Mutating a minibinder against a Sulfuricurvum response regulator

The starting design is a 72-residue minibinder of three helices, and the calculation cannot place it on its target with any confidence. That target is a response regulator from Sulfuricurvum sp., possibly a single domain of it. All structures and changes in binding described here are computed, not measured.

Target sequence: MTKLILIVDDEQINREMIGSVLENAGYNVFKTGDARTAISTAMVYKEKICVILMDLVMPDNDGFLAITTIKSHRLTKLIPIMALTGSNDKKSVIKAMNAGADDYLTKPFDPDELISRVHVLCKISDFVKRWDVIAK

Starting design: SLVEEMNKTLIKIAKSNDPDEKAELAKEAFKLAYKMIREAQSSKDPDDKEDAKELYEFLDEVMDIIEELLSQ

Predicted complex (target, then binder):
């Protein structure tokens, strides 16, 4: 089964670039440009999404709200969220982690580093989901 | 819940660059796996071979993911 990554970034060029990197690595991607669509997509595809990549460089603090919302909901809170942030933006990193983000990556990033981190988080996500079925 | 604790622990192992910290977190993850297996056993038929196989496969998965995380 091919794993699904949710990409949340309001800039089309960024979404397409990240999506291409992950597609070439063998992942399916779902691309969205705003927090509201990201939240609804996470709820609809919660069983298939293994990682959410959340860009913090979006207007109106939408990325932080999306992280908080997804992490507050019983059905989506176990999906790992990796925040994507601008270089030297320590305030955004701290705020994202306080909102519930599991990891972060600064832009510009090495595509191989992105793939490696997504791979690990997807394995953890799959393990946790399978246990949730077994343990009931 | 135990599954939430396991999720957090595994992610901490993945993020750590300190081998000693990884080892301690791995011990915590195995401790959680034992608790999770015990809880699951209390709701399953101990004589059911499919239930026993399911729990054994879970333990194998815990071993596999921890080994991968430690090798990073």
């Amino acid at each position: 089964m091919t794993k699904l990554i949710l990409i949340v970034d309001d800039e089309q060029i960024n979404r397409e670039m990240i999506g291409s990197v992950l597609e070439n690595a063998g992942y399916n991607v779902f691309k969205t440009g705003d927090a509201r669509t990201a939240i609804s997509t996470a709820m609809v595809y919660k069983e298939k999404i293994c990682v959410i990549l959340m860009d913090l460089v979006m207007p109106d603090n939408d990325g932080f709200l999306a992280i908080t919302t997804i992490k507050s909901h019983r059905l989506t809170k176990l999906i790992p969220i990796m925040a994507l942030t601008g270089s030297n933006d320590k305030k955004s990193v701290i705020k994202a982690m306080n909102a519930g983000a599991d990891d972060y990556l600064t832009k510009p990033f090495d595509p191989d580093e992105l793939i490696s981190r997504v791979h690990v988080l997807c394995k953890i996500s799959d393990f946790v989901k399978r246990w949730d079925v077994i343990a009931k | 819940s135990l599954v939430e604790e396991m999720n957090k622990t595994l992610i901490k192992i993945a993020k750590s660059n300190d081998p000693d910290e990884k080892a301690e977190l791995a011990k915590e993850a195995f401790k959680l796996a034992y608790k999770m297996i015990r809880e699951a056993q209390s709701s399953k038929d101990p004589d059911d071979k499919e239930d026993a196989k399911e729990l054994y496969e879970f333990l194998d998965e815990v071993m596999d993911i921890i080994e991968e995380l430690l090798s990073q």

Each trial mutates the incumbent, meaning the best design so far.

Trial 1 makes K15R, and predicted binding is improved. The binder now takes a definite position, with R15 on helix 1 resting against target D103. Arginine's broad, positively charged tip may suit this acidic spot better than lysine does, although there is no reliable earlier pose for comparison. K15R is carried forward.

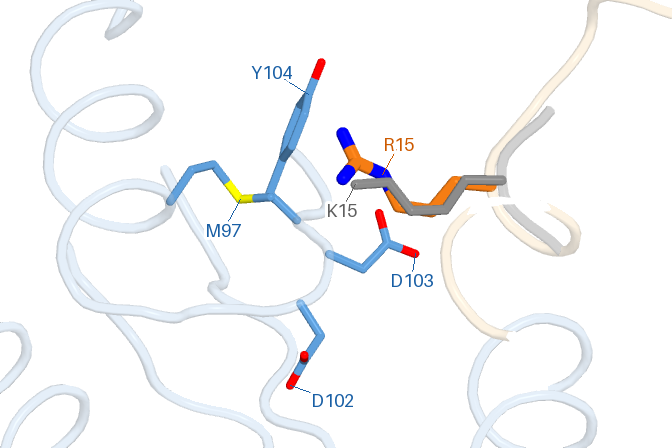
K15R near target M97, D102, D103 and Y104, with the old side chain gray, the new one orange and target residues blue, as in all close-ups. These views use one predicted model apiece and draw its polar contacts as dashes; the discussion ignores those that don't recur across predictions.

Trial 2, N7Y/Q72R, outperforms the incumbent in silico by a wide margin. On helix 1, N7 lay against target L78 and V128 and hydrogen-bonded to the L78 backbone. Y7 keeps those neighbors, also covers target P80, D102 and I124, and hydrogen-bonds to K71 and D102 instead. A ring tipped with a hydroxyl seems well matched to this nonpolar patch with its charged rim. At the binder's end, R72 leans more fully on target V120 than Q72 did. Elsewhere, binder F58 gains contact with target I134. Both mutations are kept, though their contributions cannot be separated here.

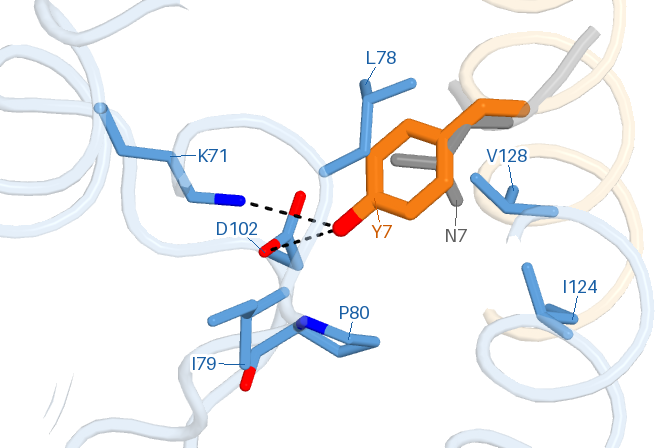
N7Y among target K71, L78, P80, D102, I124 and V128.

Trial 3 tries E61D and leaves predicted binding essentially unchanged. On helix 3, E61 forms a salt bridge with target R130, and the shorter D61 does the same while lying against it. Either acid appears to reach. The incumbent stays.

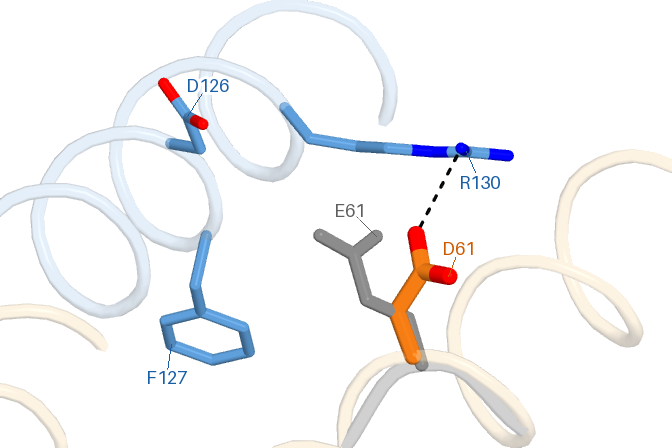
E61D beside target D126, F127 and R130.

In trial 4, I37V makes no appreciable difference to predicted binding. I37 on helix 2 has no persistent target contact, and V37 only grazes target W131, so the lost methyl group probably lies outside the working interface. The mutation is not kept.

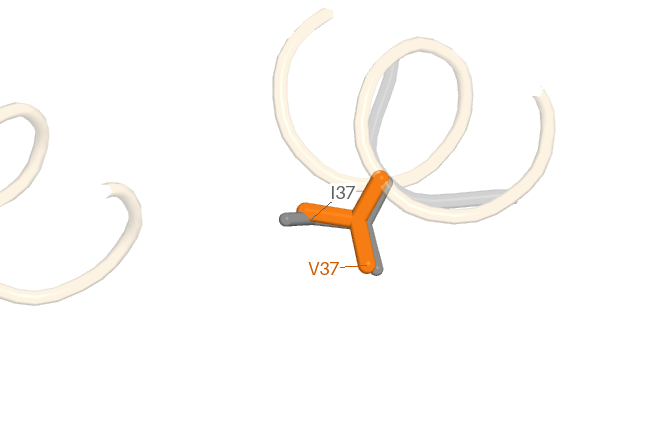
I37V, with no target residue near enough to be drawn.

Trial 5, I11E/R15H/A40L/F58Y, is strongly disfavored by the calculation. In the incumbent, I11 meets target D102 and I124, R15 brushes the area around target D103, A40 meets target I134, and F58 sits among target F127, W131 and I134. The mutant adopts a different pose in which none of these positions holds a contact. Placing an acid beside target D102 is one plausible cause, but no mutation is isolated. All are discarded.

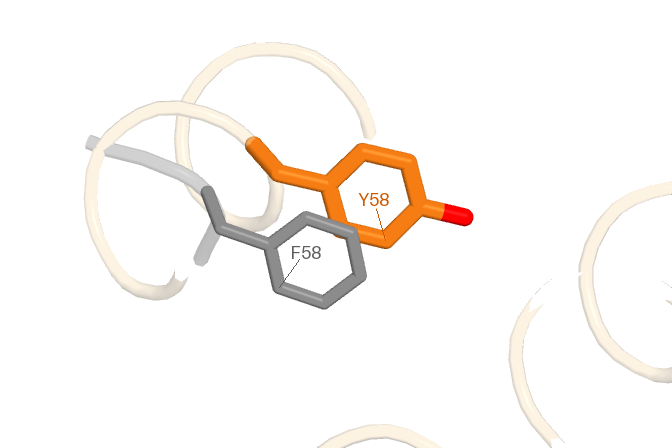
F58Y, with the old binder laid onto the new pose and no target residue near enough to be drawn.

With E61D/V62L in trial 6, predicted binding is improved. D61 preserves the salt bridge to target R130 and adds contact with target F127, which its helix 3 neighbor at position 62 touches as either valine or leucine. Since E61D alone was neutral, the gain probably comes from V62L or from the pairing, perhaps because the longer leucine fits the aromatic ring more snugly. Both join the incumbent.

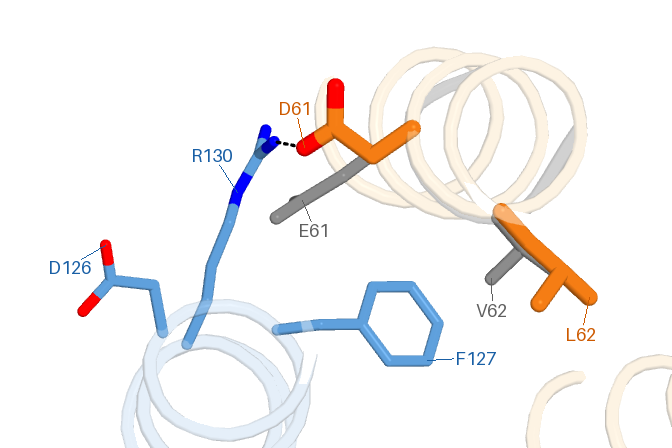
E61D/V62L facing target D126, F127 and R130.

Trial 7, I11Q/E54N, underperforms in silico. Q11 retains the isoleucine's contacts with target D102 and I124, and N54 on helix 3 meets target I134 more fully than E54 did. Binder R15 even gains a hydrogen bond to the backbone of target D102. The contacts do not explain the loss, though burying a polar amide against I124 may carry a cost. Neither mutation is kept.

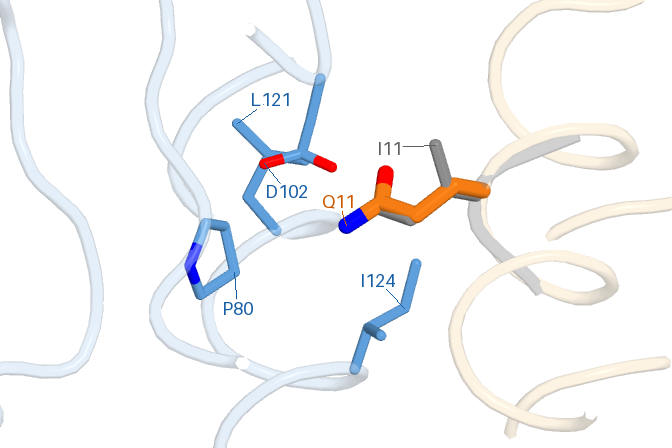
I11Q near target P80, D102, L121 and I124.

Trial 8 introduces I65F, which the calculation favors. On helix 3, I65 lay against target K123 and F127, and F65 extends that coverage to I124. The larger, flat side chain probably fills this stretch of the target helix better. Nearby, binder L55 gains contact with target W131 and I134, while binder M6 and L10 lose target F127. I65F is carried forward.

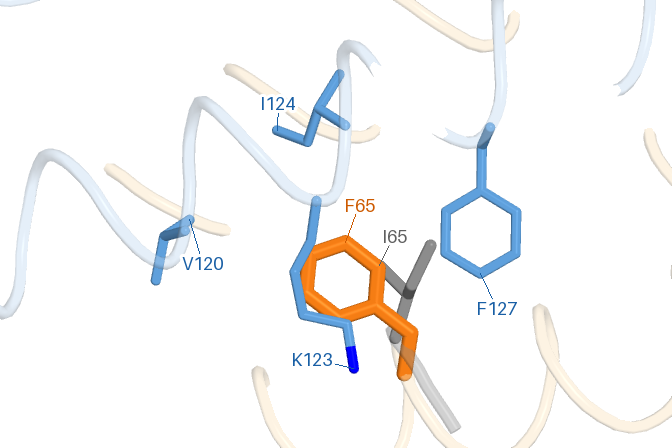
I65F against target V120, K123, I124 and F127.

Predicted binding holds level with V3K in trial 9. Near the start of helix 1, V3 touches target V128 and W131. K3 keeps both, reaches target L78 and forms a salt bridge with target D132. The added contacts bring no clear benefit, possibly because an exposed ion pair scarcely repays the cost of shedding water. The incumbent stands.

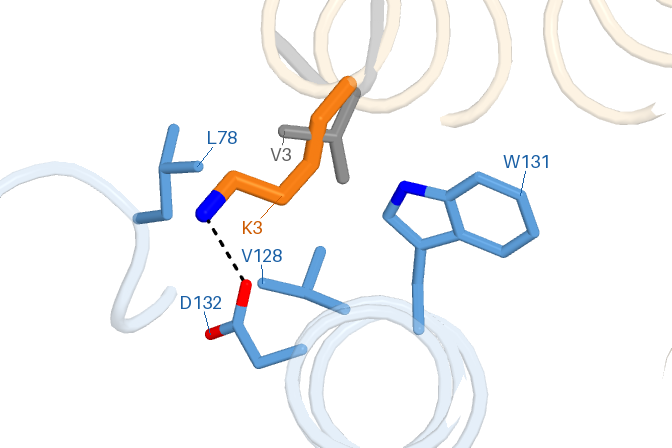
V3K with target L78, V128, W131 and D132.

Trial 10, V3L/I37V/D51L/L70K, outperforms the incumbent in silico. L3 adds target L78 to the valine's contacts with V128 and W131. Binder position 37 skims target W131 before and after. On helix 3, L51 lightly touches target I134 where D51 had no lasting contact, and position 70 remains clear of the target. Fuller nonpolar coverage by L3 or removal of the charge at 51 could be responsible, but the trial cannot assign credit. All four mutations are kept.

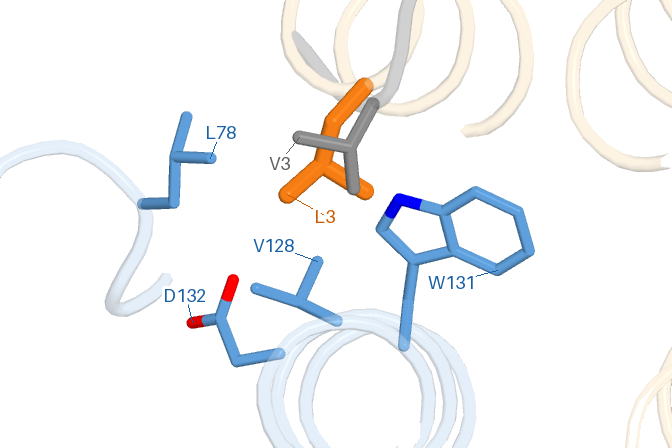
V3L with target L78, V128, W131 and D132.

In trial 11, L10M/I11P/L55Q/F58Y sharply reduces predicted binding. Binder L10 and I11 had covered target I124, while L55 and F58 shared target W131 and I134. The mutant can no longer be placed reliably. Proline may disrupt helix 1, and the helix 3 mutations add polar groups to a nonpolar cluster, so several causes are possible. The set is dropped.

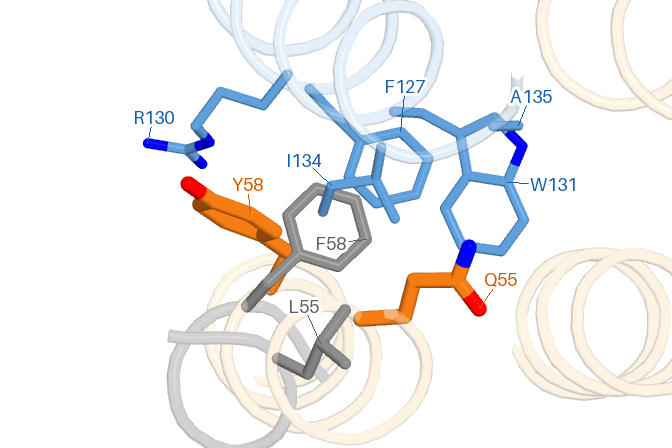
F58Y and L55Q with target F127, R130, W131, I134 and A135.

Trial 12, E50K/E54Q, is neither favored nor disfavored by the calculation. Position 50 on helix 3 makes no lasting target contact with either charge. Q54 sits against target I134, which E54 only grazed, but this peripheral contact seems to count for little. The incumbent is retained.

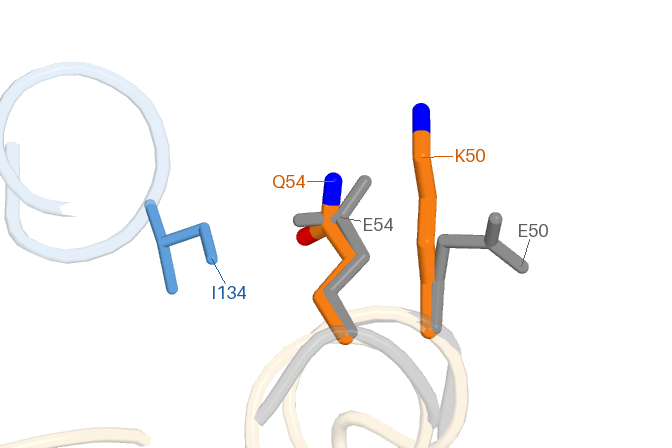
E54Q and E50K, shown with target I134.

Trial 13 combines Y7L/E54I/F58L/R72L and greatly underperforms in silico. L7 touches target L78 and V128 but lacks the tyrosine's hydrogen bonds and its contacts with P80 and I124. L58 holds target W131 and I134 while giving up F127 and R130. I54 loses a faint contact with target I134, and position 72 stays at the fringe near target V120. Shrinking the two aromatic side chains is the likeliest explanation, though neither change is isolated. Nothing is carried forward.

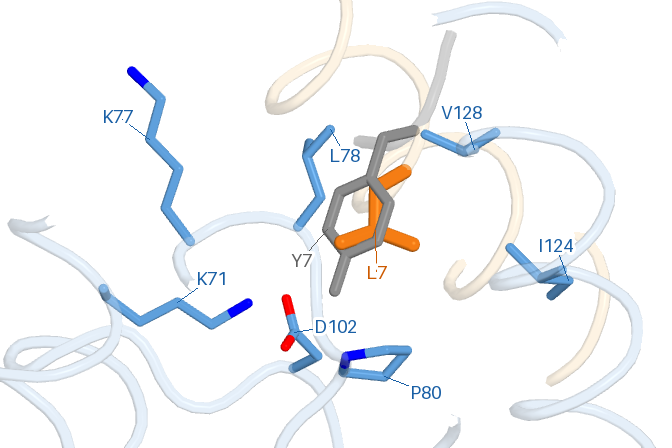
Y7L among target K71, L78, P80, D102, I124 and V128.

Trial 14 makes Y7D alone, and predicted binding is greatly reduced. D7 touches target L78 and V128, but the hydrogen bonds to target K71 and D102 disappear, along with the coverage of P80 and I124. This single mutation shows how much the prediction depends on position 7. Aspartate is probably too short to span the patch, and its charge may be unwelcome there. Y7 stays.

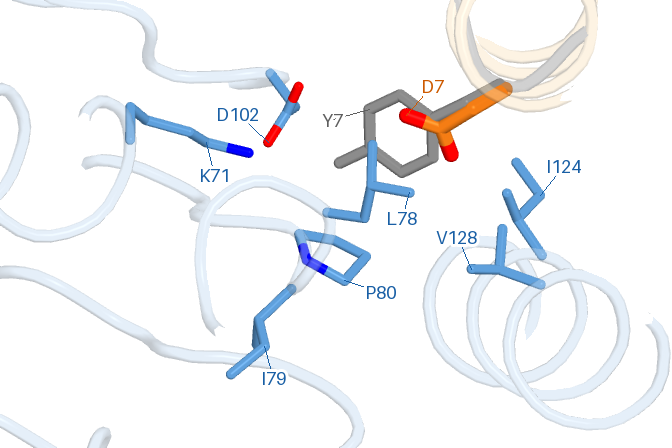
Y7D among target K71, L78, P80, D102, I124 and V128.

For N17D/R72Q in trial 15, predicted binding is about the same. Binder position 17 lies in a loop and engages the target in neither form. R72 brushes target S116 and V120, and Q72 brushes only V120. Restoring the glutamine at no evident cost suggests that N7Y supplied most of the gain in trial 2. The pair is not adopted.

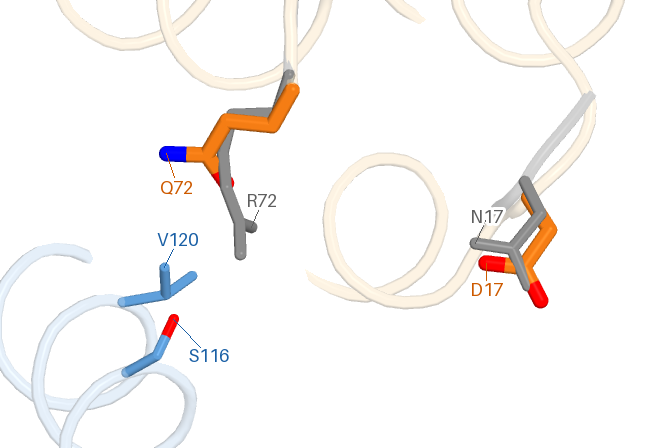
R72Q and N17D, shown with target S116 and V120.

Trial 16, E54D/D61E, performs on a par with the incumbent in silico. D54 makes fuller contact with target I134 than E54 does, and E61, like D61, touches target F127 and forms a salt bridge with R130. Acid length at 61 again appears unimportant, which supports V62L as the useful change in trial 6. The incumbent remains.

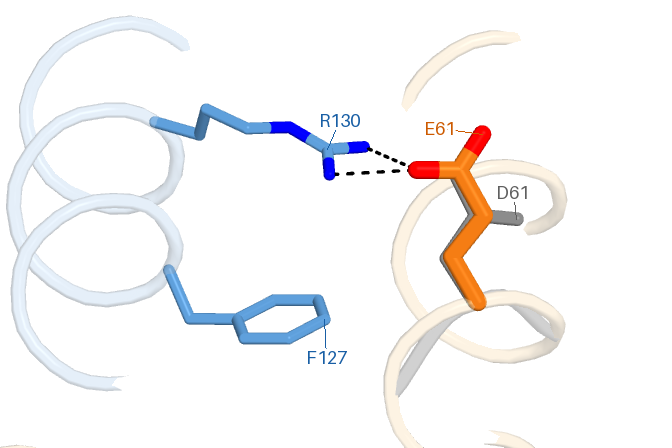
D61E beside target F127 and R130.

Trial 17 tests E57D, with predicted binding effectively unchanged. Either acid at this helix 3 position makes only glancing contact with target R130, so shortening it presumably disturbs little. The mutation is not kept.

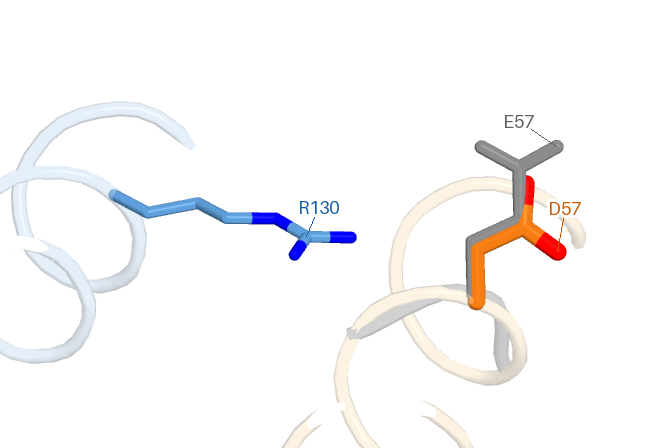
E57D near target R130.

The best design overall is the one from trial 10. It carries V3L/N7Y/K15R/I37V/D51L/E61D/V62L/I65F/L70K/Q72R, far outperforms the start in silico and has a confidently predicted interface.

Final design: SLLEEMYKTLIKIARSNDPDEKAELAKEAFKLAYKMVREAQSSKDPDDKELAKELYEFLDDLMDFIEELKSR

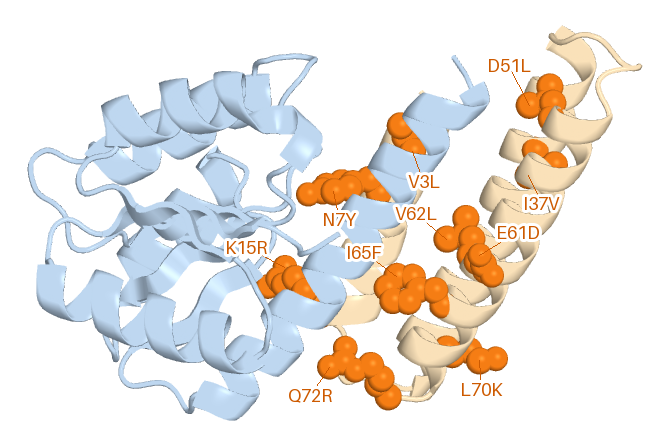
The whole final complex, with the target pale blue, the binder pale orange and side chains that differ from the start as orange spheres.

The predictions favor a binder that covers the nonpolar face of the target helix, formed by V120, I124, F127, V128, W131 and I134, and reaches the neighboring loops. On binder helix 1, the clearest preference is for tyrosine at 7, whose ring lies on target L78, P80 and I124 while it hydrogen-bonds to K71 and D102. Aliphatic side chains at 3, 10 and 11 surround it in the best design. On helix 3, the calculation favors phenylalanine at 65 and probably leucine at 62, both against target F127. Binder F58 and L55 cover target W131 and I134, and M36 and A40 reach W131 from helix 2.

Complementary charges line the modelled rim: binder E4 pairs with target K77, R15 with target D103, E68 with target K123, and either acid at 61 with target R130. Of these, arginine at 15 has direct support from a single mutation, while E4 and E68 are untested. The changes tried at binder positions 17, 37, 50 and 57 appear to matter little, and an extra salt bridge from position 3 brings no predicted gain.

The predictions argue against replacing Y7 with a short side chain. They also disfavor designs with polar residues or proline at 11, glutamine at 55, or tyrosine or leucine at 58, although that evidence comes only from combined mutations.